# A minibinder for a Chryseobacterium four helix bundle protein

A tyrosine stands out from one helix of this Chryseobacterium four helix bundle protein, beside a patch of leucines edged with polar side chains. An 82-residue helical minibinder is modelled against this site. All structures and binding effects described here come from computation, and none is measured.

Target: MRDYKKYDTWKIAHELVKEIYTISENFPKSELFGLASQIRRAAVSIPTNIAEGCGRFTDKEFARFLDISIGSTNETEYLLLLSCDLGFTSKDKIADLNATLNLTRQKLIQLRKKLLNNN

Starting binder: SYKEEVEKKFALVWNEFLEVAGKNFNKLKESEAHKRHVEAYKKASKIIEAAGDDDVKALEEVEKLIKEMKELLEKAKEEAAQ

Predicted starting complex, target first:
């Protein structure tokens, strides 16, 4: 059984989730069940699907859950961009988050590639 | 209240748009329907925030914007399906 806490991409995604909760606390209260809820759900999906995939017995199943995590990094990146465009946060505040998202995505893609190449 | 009913309709359309756009952004990022939906959202959000519970004129204007948002959402879904 894989331990999801050992994967760098999980560790980075876990810290990203905490930062998303912090930045979205400053969104308008009218977005509590709107954009704030949506971006939090997308961000949480990244580490939770890594953890779910770690519970699977085959590399192909693990890779399938990593695909979900990768998609969630794209959704989170878009929702951060939209949040900035709507004035709920600033480019300066999301710059480090975008860098972290890109790093998380790169590590997920590399791990997925390794799993599928090992047959 | 009327304002609460309008806020619920607005939130439902906005949340569906966020889901569609978030899952399909690569297809929709240059979409006119996506751009116009966000613009209609901005207008409606400002009106709702300023409106009192009894401001029927303002809330009716928001309902017109919600209808526009629904139409643009359907266009965005069609574009995402292509």

Every substitution is made in the binder and judged against the working design, the best one so far.

## 1. L18→G

What happens when L18→G removes a side chain from the binder's first helix? The design ranks far worse. L18 rests against target L35 and Q38, and with glycine the complex cannot be modelled reliably. Lost packing and a floppier helix may both contribute.

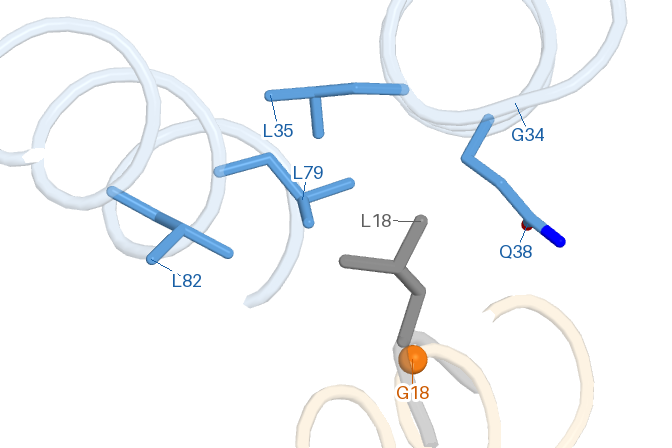
L18→G, laid onto the earlier design's pose near target G34, L35 and Q38, with the old side chain gray, the new one orange and target residues blue. The close-ups each come from a single predicted structure, whose polar contacts are dashed; the text goes by what most predictions agree on, which may be fewer bonds.

## 2. L18→Q

How does a polar side chain fare here, in L18→Q? Binding is predicted to weaken greatly, and the binder's placement becomes uncertain. Glutamine suits a helix, but its amide is probably a poor partner for nonpolar target L35.

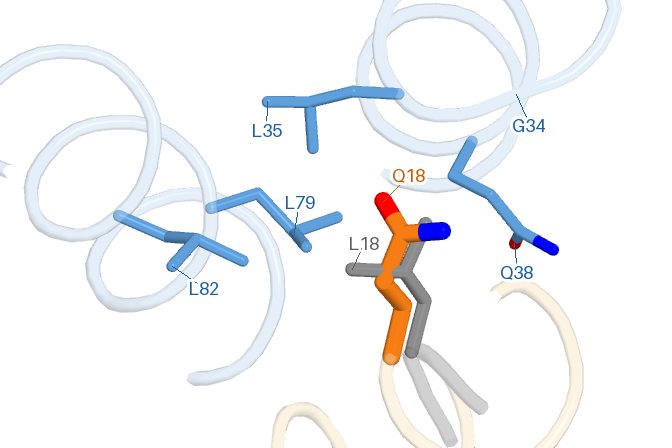
L18→Q near target L35, Q38 and L79.

## 3. N15→T

What does N15→T do, a turn earlier? It ranks worse. Asparagine hydrogen-bonds to target Q38 and the backbone of target F33. The variant has no dependable arrangement, but threonine's shorter reach plausibly puts those bonds out of range.

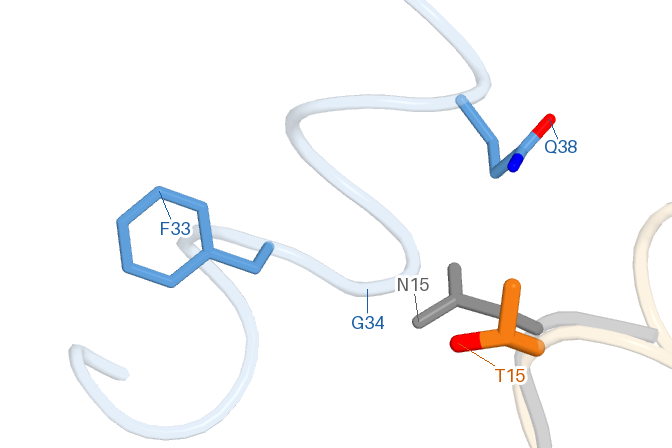
N15→T beside target F33, G34 and Q38.

## 4. L18→W

And a large aromatic, L18→W? This is expected to be a much weaker binder, with no clear docking position. Tryptophan is hydrophobic, but its rigid rings may not fit where leucine meets target L35 and Q38.

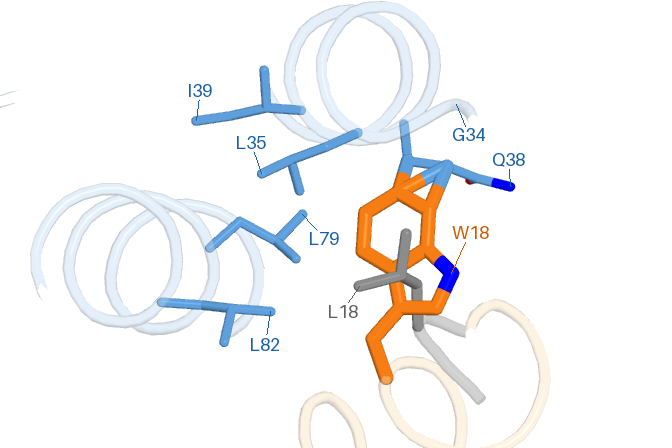
L18→W among target L35, Q38, I39 and L82.

## 5. V38→N

How does the third helix take V38→N? The design ranks far worse, and its binding geometry is unresolved. Valine touches target L82, and a polar amide likely suits these hydrophobic surroundings poorly.

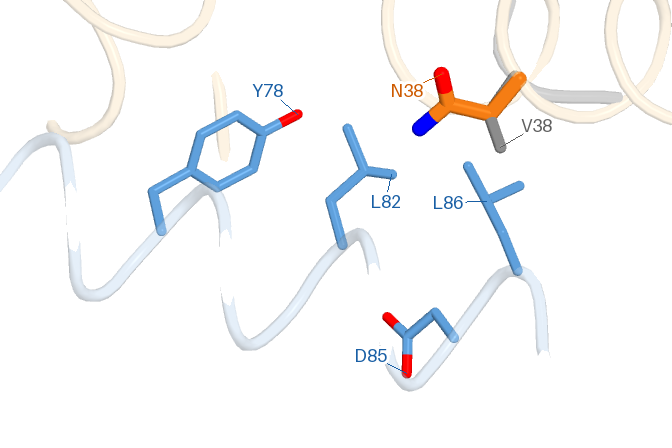
V38→N near target Y78, L82 and L86.

## 6. N15→Y

What follows from N15→Y? Predicted binding weakens, and the model is unsure where the binder sits. Like threonine, tyrosine offers a hydroxyl, which apparently cannot stand in for the compact amide that bonds to target F33 and Q38.

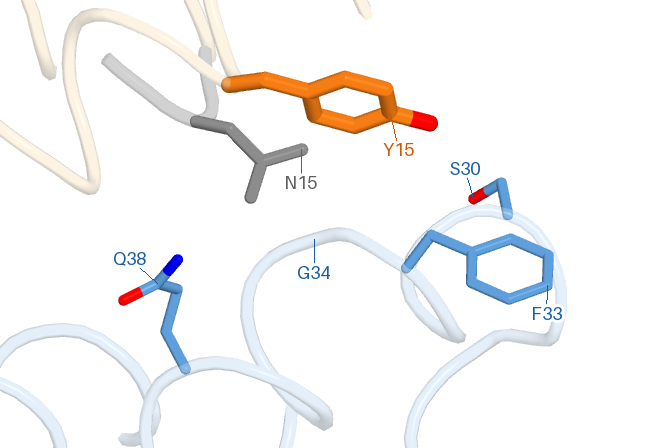
N15→Y near target S30, F33 and Q38.

## 7. Y41→Q

What of Y41→Q, in the third helix? It ranks worse, with no trustworthy model of the complex. Tyrosine hydrogen-bonds to target E31 while its ring lies against target L86. Glutamine can donate a hydrogen bond but probably cannot do both jobs.

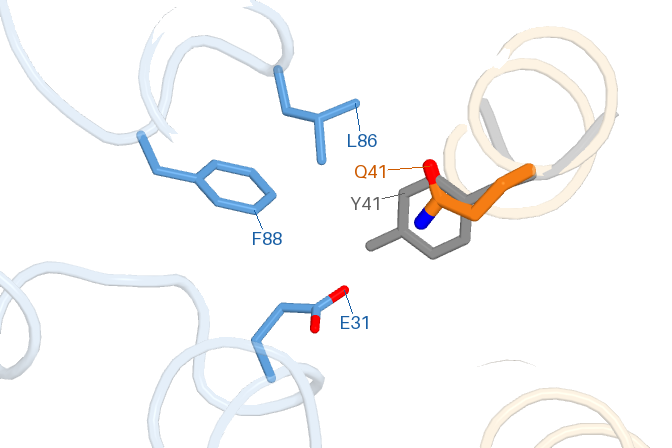
Y41→Q near target E31, L86 and F88.

## 8. L18→K

How is a positive charge received, with L18→K? A much weaker binder is expected, and its orientation is uncertain. Burying a charge against target L35 would be costly. Together, the trials here suggest a need for both leucine's size and its nonpolar character.

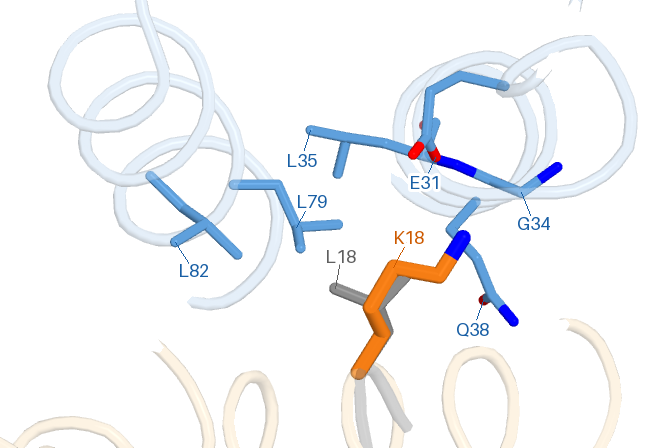
L18→K, laid onto the earlier design's pose near target E31, L35 and Q38.

## 9. A21→R

What does the longer side chain of A21→R bring to the first helix? The design ranks worse. Arginine touches target Y78 as alanine does, but binder V38 loses contact with target L82. The added bulk may nudge the binder out of position.

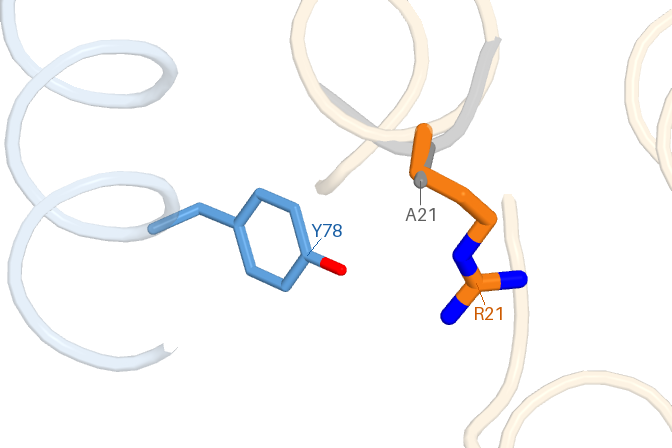
A21→R beside target Y78.

## 10. K23→T

What about K23→T, late in the first helix? It is predicted to weaken binding, and the complex becomes ill defined. Lysine only grazes target E75, so contacts explain little, though attraction between opposite charges may still count.

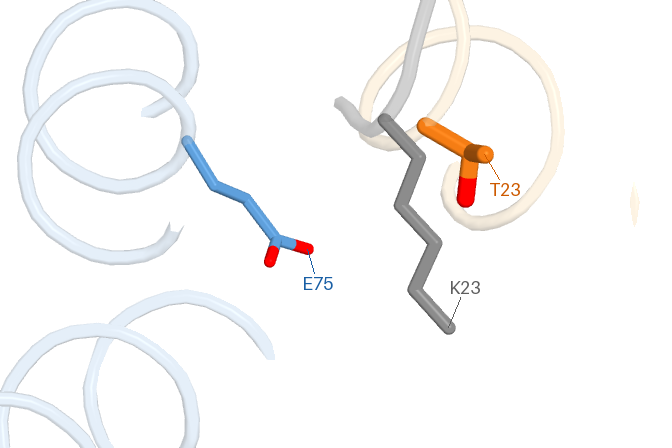
K23→T near target E75.

## 11. H34→K

Where does H34→K, in the third helix, leave the design? It ranks about the same and is not adopted. Histidine both hydrogen-bonds to and leans on target Y78, whereas lysine keeps only the packing. The hydrogen bond seems dispensable.

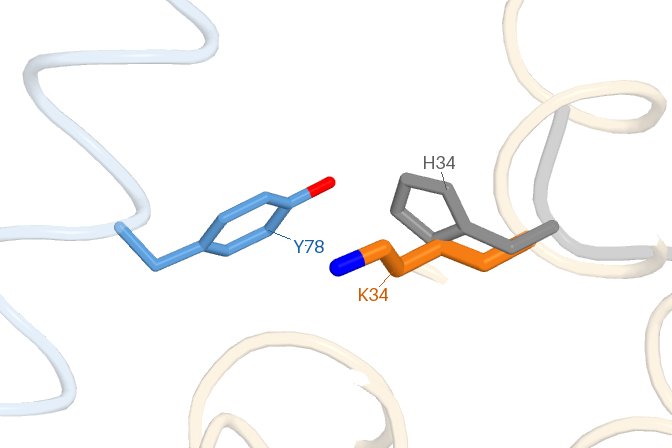
H34→K beside target Y78.

## 12. F25→L

How does the second helix respond to F25→L? Binding is predicted to weaken sharply. Phenylalanine lies against target Y78, while the leucine variant cannot be placed with any certainty. Hydrophobicity alone is evidently not enough here.

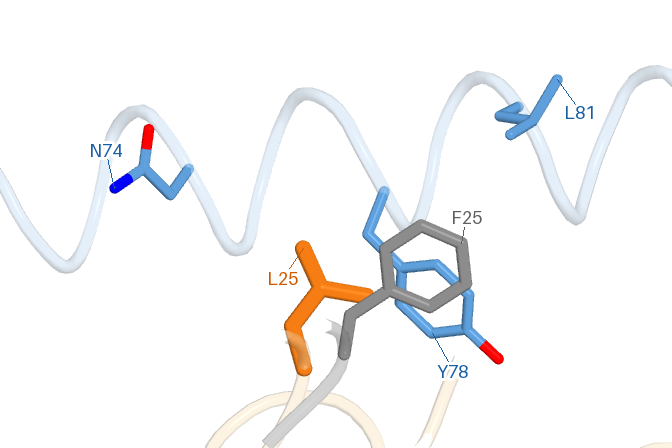
F25→L near target N74, Y78 and L81.

## 13. V38→A

What comes of trimming a side chain with V38→A? It ranks far worse, and the docking is unreliable. Alanine is nonpolar but has less reach toward target L82. Taken with asparagine, this suggests valine's hydrophobic bulk matters, at the interface or within the binder's fold.

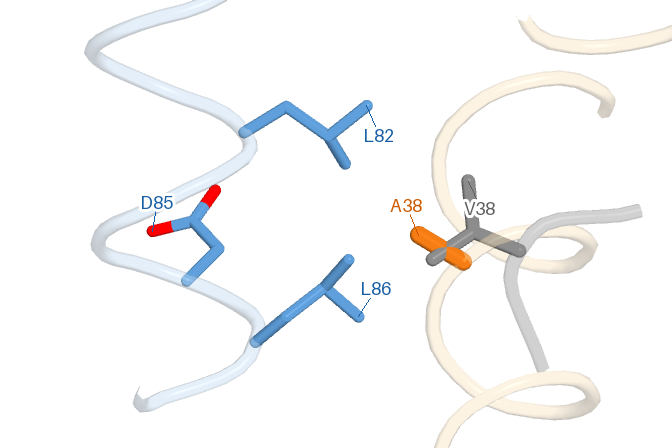
V38→A near target L82, D85 and L86.

## 14. F25→P

And proline in the second helix, F25→P? It ranks better and becomes the working design. Proline keeps the contact with target Y78. Binder K29 now also touches that ring, and binder K23 forms a salt bridge with target E75, although binder V38 loses contact with target L82.

Since leucine ranks far worse here, a smaller side chain is not a sufficient explanation. Proline's constrained backbone may instead reposition the neighbouring residues.

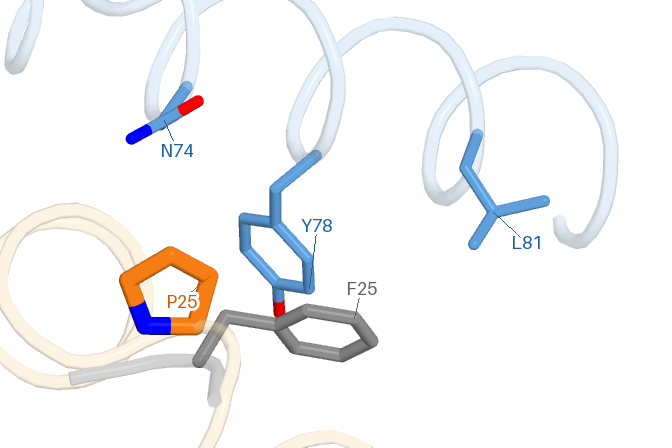
F25→P near target N74, Y78 and L81.

## 15. K70→E

What does reversing a charge in the fourth helix do, with K70→E? Predicted binding is essentially unchanged, so K70 stays. Neither side chain makes lasting contact with the target. Binder L18 loses a contact with target G34, at no evident cost.

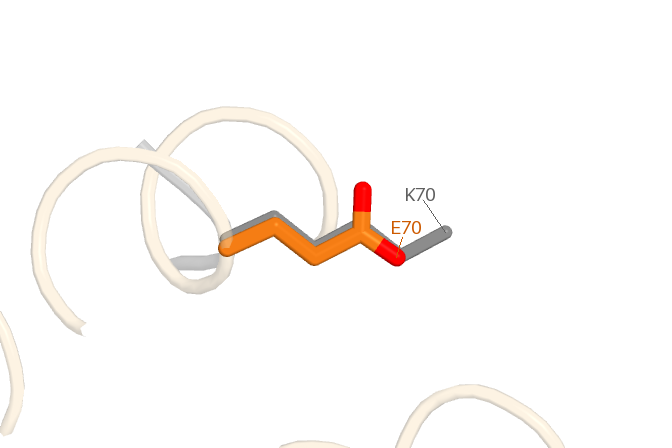
K70→E, with no target residue close enough to draw.

## 16. Y41→W

How does a larger ring fare, in Y41→W? The design ranks worse. Tryptophan keeps the packing on target L86 and reaches target F88, but the hydrogen bond to target E31 disappears. With the glutamine result, this suggests the position needs both a ring and a well-placed donor.

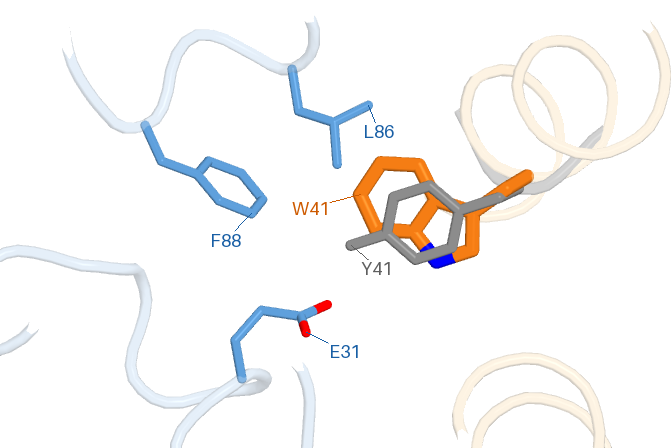
Y41→W near target E31, L86 and F88.

## 17. E30→N

What does E30→N do in a binder loop? It is predicted to strengthen binding and joins the working design. Neither residue touches the target steadily, so contacts do not explain the gain. Asparagine may suit the loop's shape, or removing a negative charge may help.

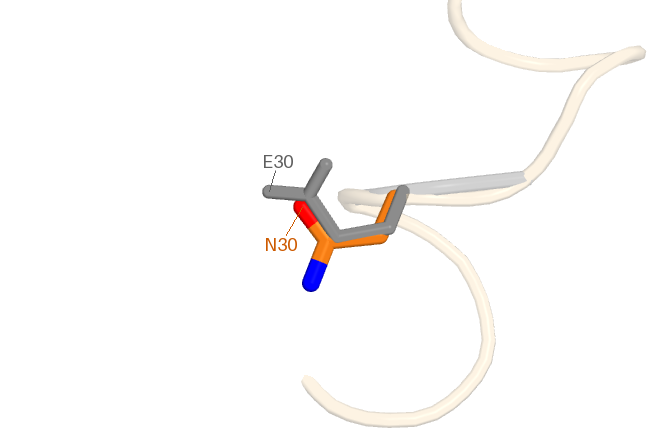
E30→N, with no target residue near enough to show.

## What the target wants

The best design carries F25→P + E30→N, ranks far better than the start, and has a confidently predicted interface.

Final binder: SYKEEVEKKFALVWNEFLEVAGKNPNKLKNSEAHKRHVEAYKKASKIIEAAGDDDVKALEEVEKLIKEMKELLEKAKEEAAQ

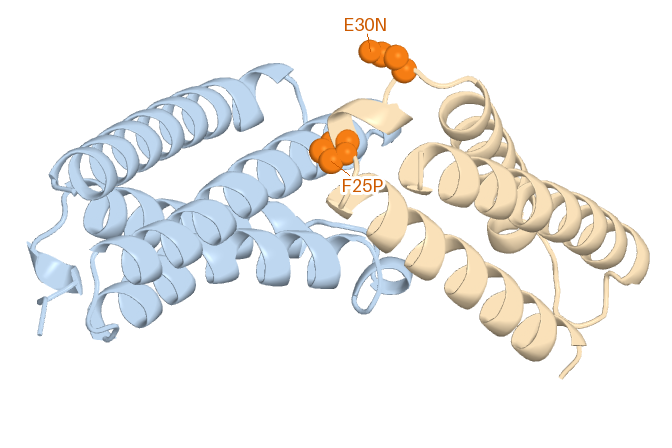
The whole final complex, with the target pale blue, the binder pale orange and the side chains that differ from the start as orange spheres.

The predictions favor a medium-sized hydrophobe, leucine, at binder position 18 against target G34, L35 and Q38. They favor asparagine at 15, bonded to the target F33 backbone, and tyrosine at 41, spanning target E31 and L86. Binder W14 also bonds to target E31 and covers L82 and L86, and binder K42 touches target L86, though neither is varied.

Around target Y78, the favored binder residues are a small alanine at 21, proline at 25 and histidine or lysine at 34, with K29 alongside. Binder K23 pairs with target E75, despite lying near the like charge of target R41. Asparagine is preferred to glutamate at binder position 30. Valine is worth keeping at 38, although its contact with target L82 is absent from the final design.

The predictions argue against shrinking, enlarging or adding polarity to binder L18, against alanine or asparagine at 38, and against leucine at 25. They also discourage arginine at 21, threonine at 23, and giving up the hydrogen bonds of binder N15 and Y41.